# Shaping a nanobody against AtoC

The target is the acetoacetate metabolism regulatory protein AtoC, from Euryarchaeota.

Target sequence: MLKLLVVEDEVELLELYDLILSKDYIVFTTESGREAIEIFDRENPEVLIVDIRLPDVSGVEVTKHAKSKNPNVAVIGVSAYRERFKEALDAGAATVIQKPFLVKQIHKVIQDVLQNKQ

Starting nanobody, numbered sequentially along its chain: DVQLVESGGGLVQPGGSLRLSCAASGRLSSNAPLGWFRQAPGKEREFIGAIFLSSGNTYYALSEKGRFTISRDNSKNTLYLQMNSLRPEDTAVYYCAALPSAWGGGGGTHYWGQGTLVTVSS

A model of the two together, with the target as the first chain:
Amino acid sequence: MLKLLVVEDEVELLELYDLILSKDYIVFTTESGREAIEIFDRENPEVLIVDIRLPDVSGVEVTKHAKSKNPNVAVIGVSAYRERFKEALDAGAATVIQKPFLVKQIHKVIQDVLQNKQ
Amino acid sequence: DVQLVESGGGLVQPGGSLRLSCAASGRLSSNAPLGWFRQAPGKEREFIGAIFLSSGNTYYALSEKGRFTISRDNSKNTLYLQMNSLRPEDTAVYYCAALPSAWGGGGGTHYWGQGTLVTVSS
Repeated sequence: MLKLLVVEDEVELLELYDLILSKDYIVFTTESGREAIEIFDRENPEVLIVDIRLPDVSGVEVTKHAKSKNPNVAVIGVSAYRERFKEALDAGAATVIQKPFLVKQIHKVIQDVLQNKQ
Repeated sequence: DVQLVESGGGLVQPGGSLRLSCAASGRLSSNAPLGWFRQAPGKEREFIGAIFLSSGNTYYALSEKGRFTISRDNSKNTLYLQMNSLRPEDTAVYYCAALPSAWGGGGGTHYWGQGTLVTVSS
């Protein structure tokens, strides 16, 4: 099974993603951008789902780190704010989803980015 | 050690209603989400919705908005799925699921029920 790293500072959303995805993927979760970098380096996940707004290290910086370590990682940015989408895409995200989003659509988004990754 | 047992499935006519139950036994973390999923033959498993026991917050897949309601009975440690205005497309095996802890963190055991069959047909 593929490895996903999910980075989200809202605990209930993080646990919801884990519940939904863990039957199909090996899911790592963290609330922290700094910890996300550590987990990424250790586990080398194929997909990174990262909230752009994080309290410590921004999702933009997590994305840049991930792409520098593994250019083939598929990054899905998540943001409540449309004006932040360009930042995430410029940092190397394959796509960005606006919060709140359709939870059942997350599987399709993951499949789409994996088919299209460079 | 958590056991999840779904019940309440059966045959129902289009437009009808059905209430599914998920009886949880064993030690659930109060922070753990409890969710409903379904899988029709030949289709991908589909998330329906979840409730967090500590907060009482519910989350639904948008496609089921307005027809399905998740609730719980605190005194019985039971999760419910109320399904109204049923259609043949709702025919599926319905599963209850739980995470073992508040944090995924990788490697945790997920609990699933055996499923209960709902058939919507004339």

All structures and binding outcomes here are computational predictions, and none has been measured.

## CDR1 and the neighbouring loops

Problem: Does P33→L/S101→P/G107→R in the binder compromise recognition of the target?

Solution: No, predicted recognition improves, and this mutant becomes the running best. In CDR1, L33 rests against target E15 and L19, as proline did. In CDR3, P101 grazes target E15, and R107 reaches target strand residues I26 and F28. Binder G106 gains backbone hydrogen bonding with target T29, and binder H110 bonds to target D18. A firmer hold on the strand may help, but no single replacement can take the credit.

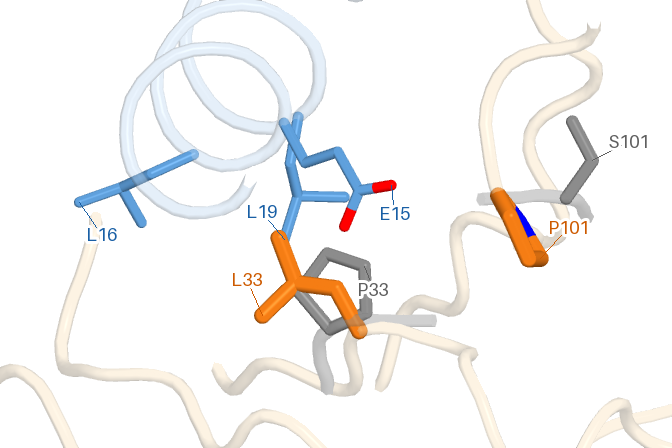
Binder P33→L/S101→P beside target E15, L16 and L19, with old side chains gray, new ones orange and target residues blue. The close-ups each come from a single predicted structure, whose polar contacts are dashed; some don't hold up in repeat predictions, and the text doesn't count them.

Problem: Will Y59→R/A102→L/G104→R let the binder engage the target more strongly?

Solution: No, it is predicted to bind about as strongly, so the running best stays. R59 keeps tyrosine's contact with target L16, and R104 finds no lasting partner. L102 spreads across target L14, E15, D18 and T29, but binder G106 loses its bonds to T29. Gain and loss may cancel.

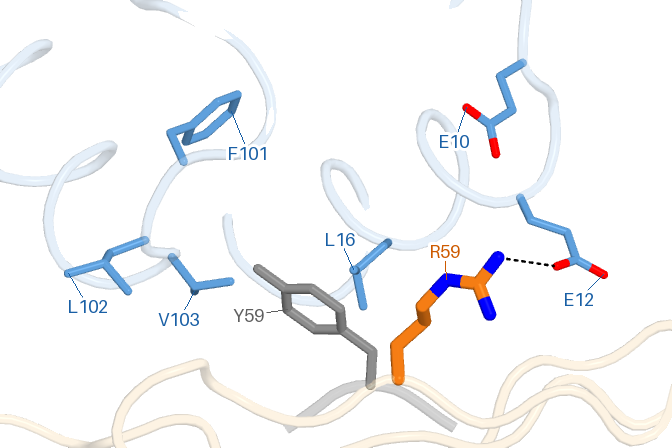
Binder Y59→R near target E12, L16 and V103.

Problem: Categorise L33→I: affinity-enhancing, affinity-reducing or affinity-neutral.

Solution: Affinity-reducing, by prediction. Isoleucine still meets target E15 but lets go of L19. Binder G106 also loses its bonds to target T29, although binder F52 regains target L16. Branching closer to the backbone probably fits this spot less well, and L33 stays.

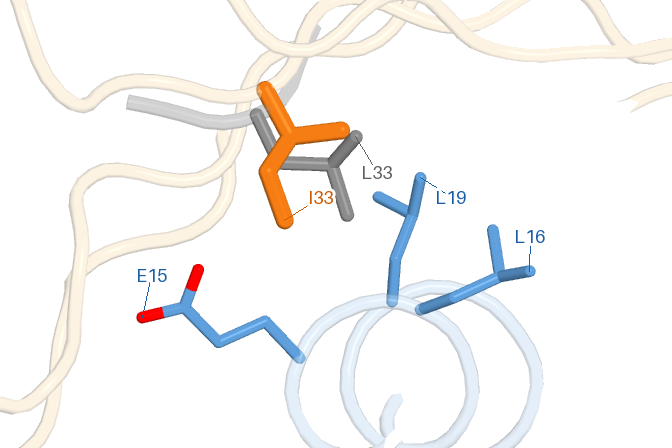
Binder L33→I beside target E15, L16 and L19.

## CDR2 at the helix, CDR3 at the strand

Problem: Say what F52→Y/S55→N/G106→T does to the interaction with the target.

Solution: It greatly loosens the predicted interaction, and the mutant is dropped. Beforehand, binder F52 lies against target E12 and E15, S55 hydrogen-bonds to target E12, and G106 pairs with target T29. Afterwards the binder cannot be placed reliably, so there are no new contacts to read, and any of the replacements could be responsible.

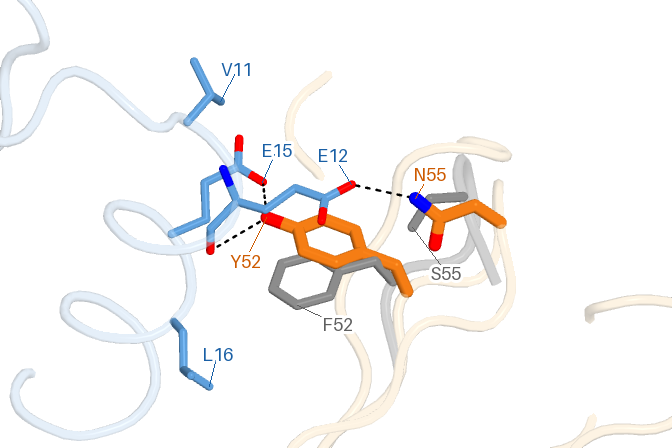
Binder F52→Y/S55→N near target V11, E12, E15 and L16.

Problem: I'm curious whether R107→F leaves the target bound more firmly than the running best does.

Solution: No, less firmly in the model, so R107 stays. Arginine lies along target I26 and F28, whereas phenylalanine settles on nothing. Hydrogen bonds from binder G106 to target T29 and binder H110 to target S22 also vanish. A long, flexible side chain may reach this hydrophobic patch more easily than a rigid ring.

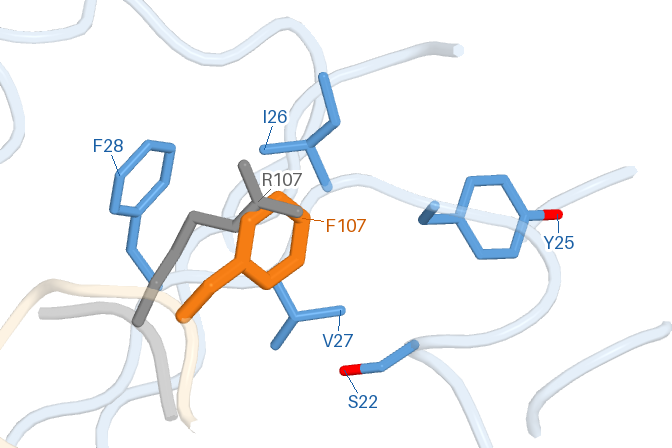
Binder R107→F near target S22, I26 and F28.

Problem: True or false: the S55→K mutant would outperform the running best in binding the target.

Solution: False, it is expected to underperform, and serine stays. Lysine trades serine's hydrogen bond to target E12 for a salt bridge, which looks attractive and does not explain the decline. Perhaps immobilising a long side chain and stripping away its water costs more than the charge pair repays.

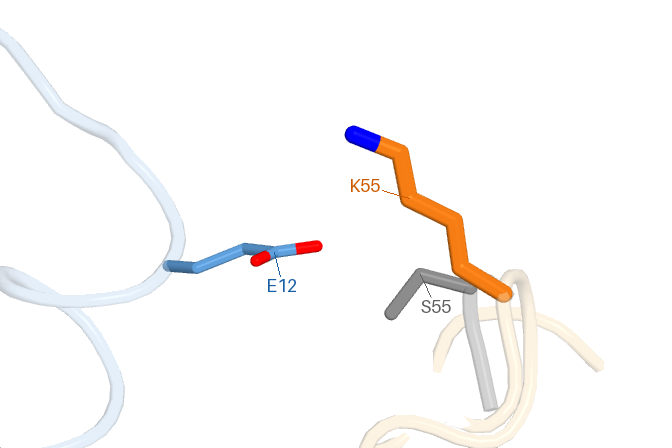
Binder S55→K beside target E12.

## The middle of CDR3

Problem: Does W103→R compromise recognition of the target?

Solution: No, predicted recognition improves, making this the running best. Neither residue holds a steady target contact in this comparison, and binder H110 even loses its hydrogen bond to target S22, so the contacts offer no explanation. One possibility is that a positive charge suits the acidic target surface from a distance.

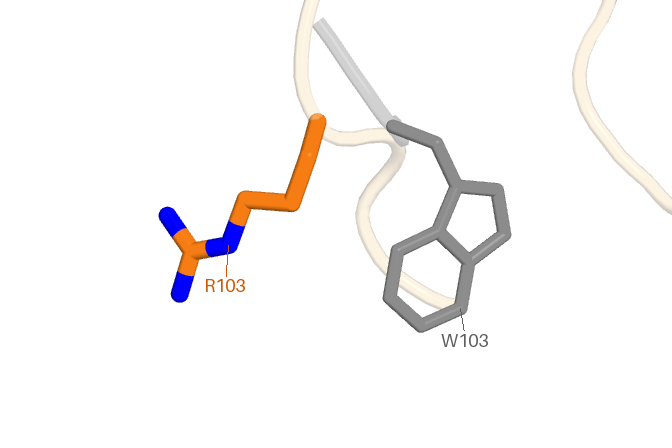
Binder W103→R, with no target residue close enough to draw.

Problem: Will P101→Y let the binder engage the target more strongly?

Solution: No, less strongly by prediction, so proline remains. Its light touch on target E15 disappears, tyrosine finds no substitute, and binder L99 comes away from target L19. Proline restricts the backbone and may help hold the loop in a useful shape. A new hydrogen bond from binder Y59 to target E12 apparently does not compensate.

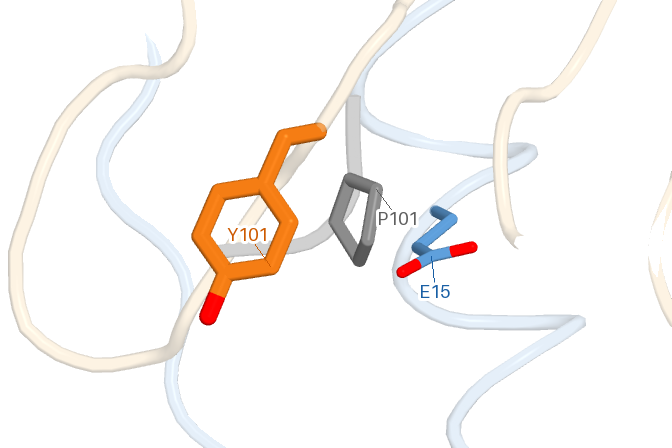
Binder P101→Y near target E15.

## Facing the target helix from E12 to L19

Problem: Is F52→W affinity-enhancing, affinity-reducing or affinity-neutral?

Solution: Affinity-enhancing in the model, and it joins the running best. By this stage, binder F52 leans only on target E12. Tryptophan keeps that contact, extends to target L16 and hydrogen-bonds to target E15, although binder S55 loses its bond to E12. A broad ring system with an NH donor plausibly suits a surface where leucine sits beside glutamates.

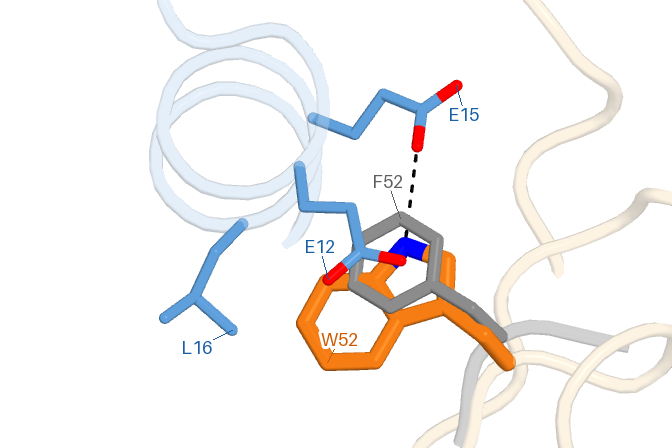
Binder F52→W beside target E12, E15 and L16.

Problem: Say what W52→H does to the interaction with the target.

Solution: It loosens the predicted interaction, so W52 stays. Histidine preserves the contact with target E12 and the bond to E15 but misses L16. Elsewhere, binder S55 and Y59 bond to target E12, binder H110 meets target L19, and binder W112 leaves target K23. The additions seem not to offset the lost packing.

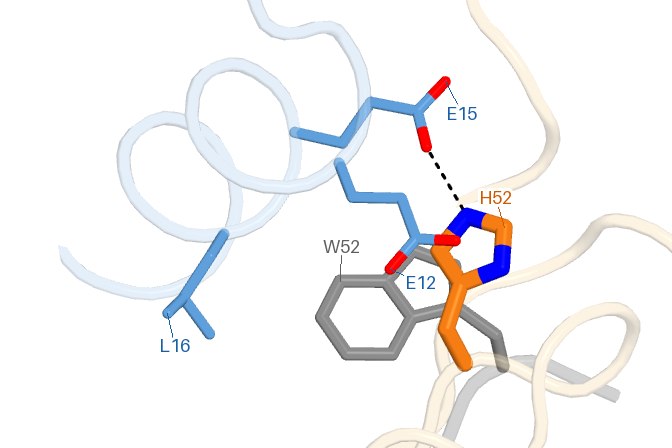
Binder W52→H beside target E12, E15 and L16.

Problem: Does Y59→V leave the target bound more firmly than the running best does?

Solution: No, about as firmly by prediction, and tyrosine is retained. Valine keeps the contact with target L16 while giving up target V103. This suggests that a modest hydrophobic side chain is enough here.

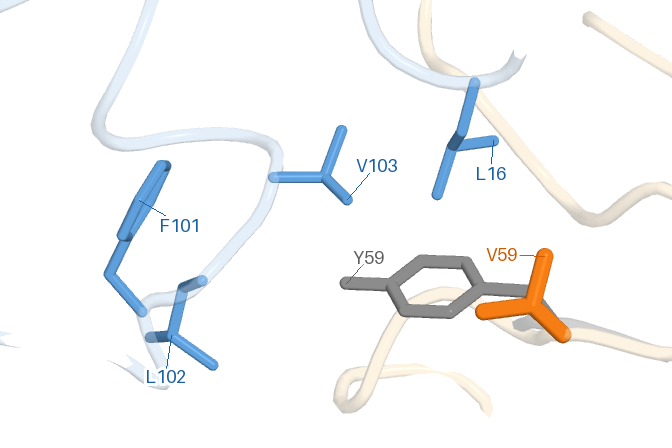
Binder Y59→V near target L16, L102 and V103.

Problem: True or false: the G35→I mutant would outperform the running best in binding the target.

Solution: False, it is predicted to fall far behind, and glycine stays. Binder G35 just brushes target L19, and with isoleucine no trustworthy complex emerges. Since binder L33 and F37 both press on that same leucine, glycine probably leaves room for it that a branched side chain would fill.

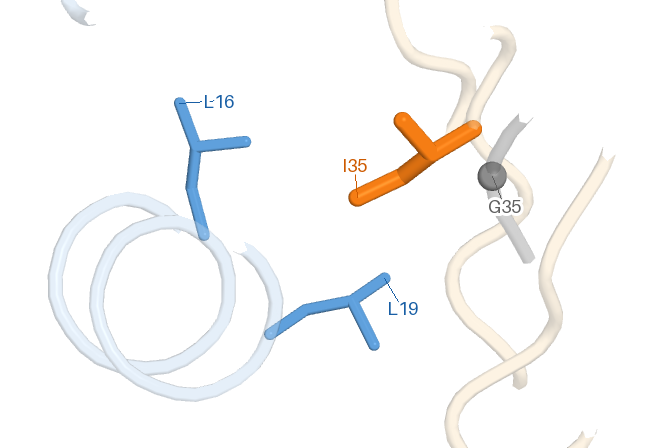
Binder G35→I near target L16 and L19.

## Light contacts in CDR3 and CDR2

Problem: Does A102→S compromise recognition of the target?

Solution: No, predicted recognition is essentially unaffected, and the running best keeps alanine. A glancing contact with target E15 gives way to an equally faint one with target T29. The added hydroxyl finds no steady hydrogen bond, which fits the lack of change.

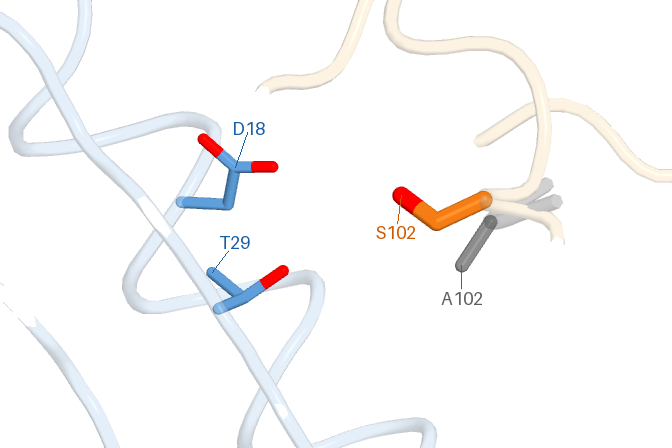
Binder A102→S near target D18 and T29.

Problem: Will N57→H let the binder engage the target more strongly?

Solution: No, about as strongly in the model, so N57 remains. Asparagine only skims target E12 at this stage, while histidine hydrogen-bonds to it. Water competes for such bonds, which may be why this one brings no clear benefit.

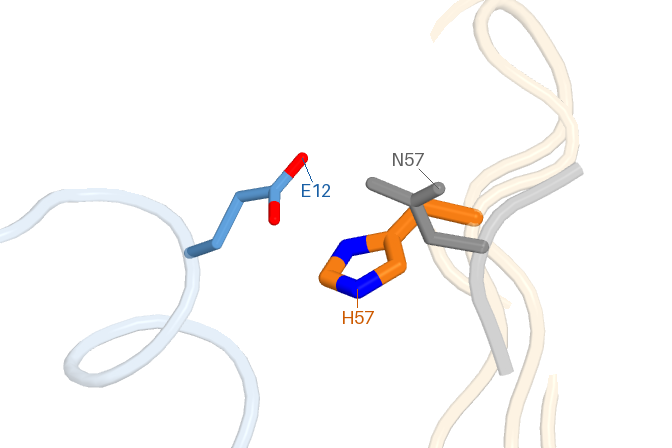
Binder N57→H beside target E12.

## Around target E12 and E15

Problem: Categorise W52→R: affinity-enhancing, affinity-reducing or affinity-neutral.

Solution: Affinity-reducing, as computed, and W52 stays. Arginine forms a salt bridge with target E15 but surrenders the packing against target E12 and L16. Binder L33 picks up target L16, and the backbone of binder A102 bonds to target E15. Even so, opposite charge appears to be a poor exchange for tryptophan's broad surface.

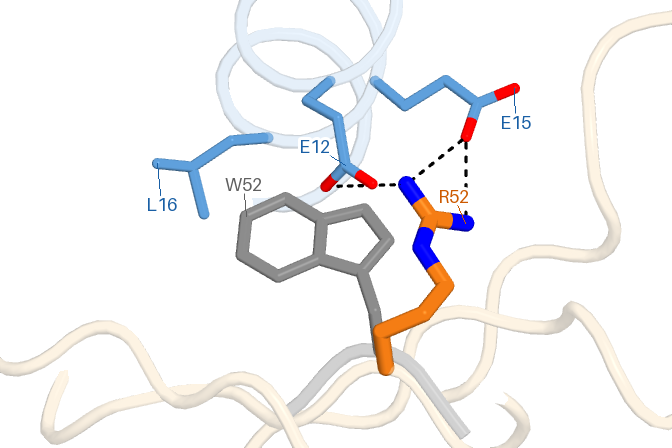
Binder W52→R beside target E12, E15 and L16.

Problem: What does L33→M/W52→L/Y59→V do to the interaction with the target?

Solution: It sharply loosens the predicted interaction, and none of the replacements is kept. The original side chains together cover target E12, E15, L16, L19 and V103, while the mutant has no dependable binding arrangement. Y59→V alone is neutral, which points to the other replacements or to the combination.

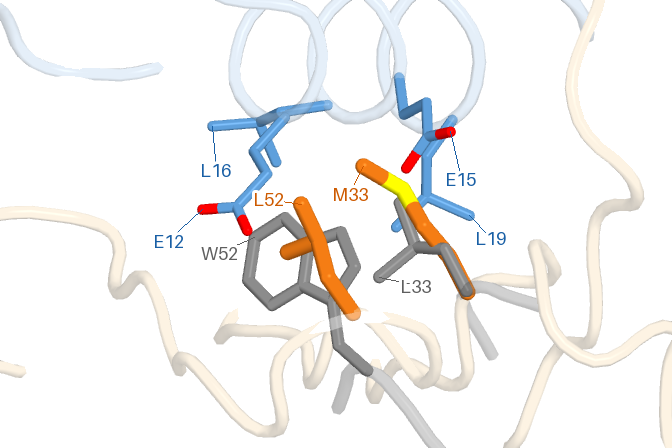
Binder L33→M/W52→L near target E12, E15, L16 and L19.

Problem: I wonder whether S55→D leaves the target bound more firmly than the running best does.

Solution: No, far less firmly by prediction, so serine stays. It sits just within reach of target E12, and with aspartate the binder's placement becomes uncertain. Repulsion between neighbouring carboxylates is a likely cause. Since lysine also fares worse in an earlier background, this position seems to prefer something small and neutral.

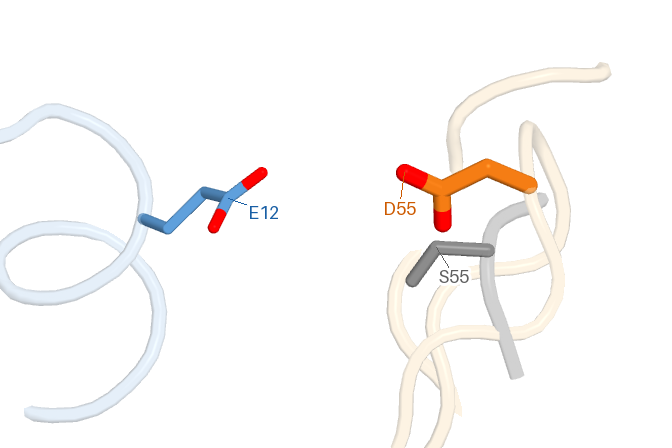
Binder S55→D beside target E12.

Problem: True or false: W52→L alone would outperform the running best in binding the target.

Solution: False, it is expected to underperform, and tryptophan remains. The binder adopts a different pose, with L52 against target E10, E12 and L13. Leucine's side chain cannot donate the hydrogen bond to target E15 and does not meet L16, suggesting that tryptophan helps set the binder's position on the helix.

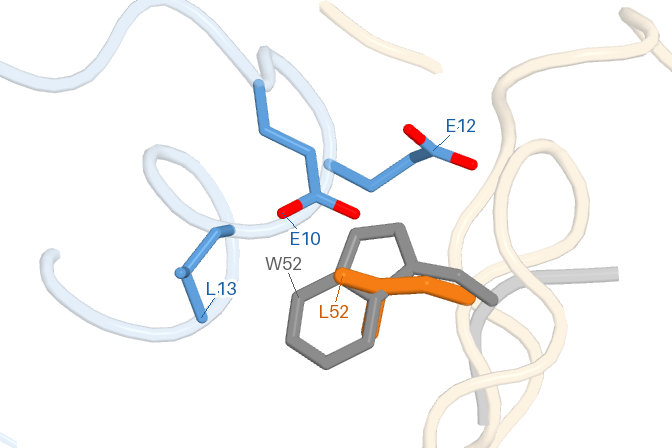
Binder W52→L near target E10, E12 and L13, with the old binder laid onto the new pose.

## The start of CDR3

Problem: Does P100→I compromise recognition of the target?

Solution: No, predicted recognition improves, and this becomes the running best. Neither residue makes lasting contact with the target. Next door, binder P101 settles against target E15, while binder F47 loses target V103. The effect looks indirect, perhaps because removing one of two adjacent prolines lets the loop sit more comfortably.

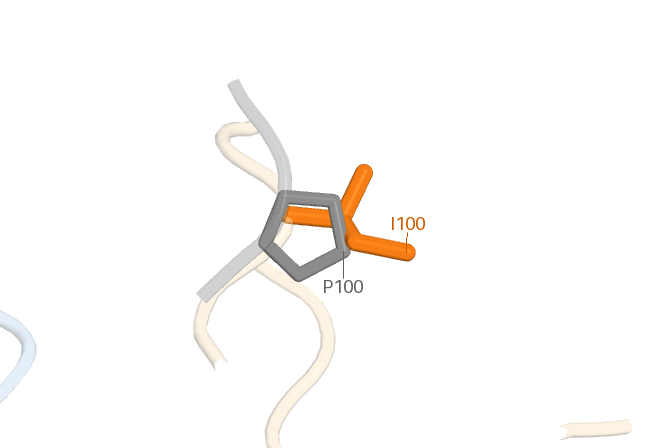
Binder P100→I, with no target residue near enough to show.

## What AtoC wants from a binder

The best design overall carries P33→L/F52→W/P100→I/S101→P/W103→R/G107→R. It is predicted to bind far better than the start, with a confidently modelled interface.

Final sequence: DVQLVESGGGLVQPGGSLRLSCAASGRLSSNALLGWFRQAPGKEREFIGAIWLSSGNTYYALSEKGRFTISRDNSKNTLYLQMNSLRPEDTAVYYCAALIPARGGGRGTHYWGQGTLVTVSS

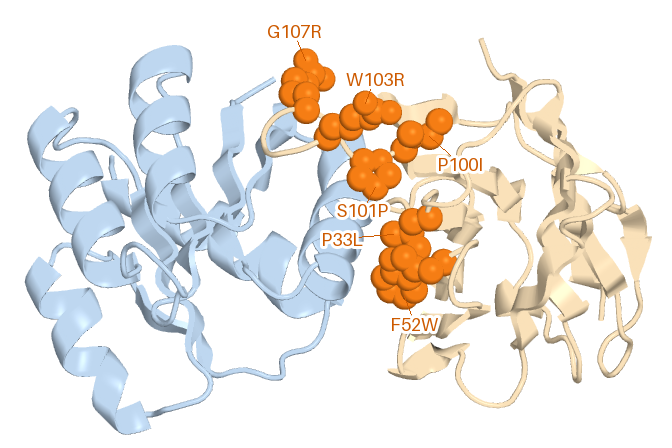
The whole final complex, with the target pale blue, the binder pale orange and side chains that differ from the start as orange spheres.

The predictions favor hydrophobic cover for target helix residues L16, L19 and I20. Binder L33, W52 and Y59 supply it together with framework F37 and F47, which are never varied here. Position 52 does best with tryptophan, which combines broad packing with a hydrogen bond to target E15. Position 33 prefers leucine to isoleucine, 35 appears to need the room glycine leaves, and 55 suits a small, neutral serine.

In CDR3, the favored arrangement pairs the backbone of binder G106 with target T29 and lays R107 along target I26 and F28. Binder I100, P101 and R103 each beat the alternative tested alone, despite little or no direct contact. Binder positions 57, 59 and 102 tolerate the single replacements tried without a clear gain.

The predictions argue against bulk at binder position 35, charge at 55 (especially negative), smaller side chains or arginine at 52, and an aromatic ring at 101 or 107. Although target E12 and E15 invite salt bridges, both mutants that form one have weaker predicted binding, so close fit appears to matter more on this helix than pairing charges.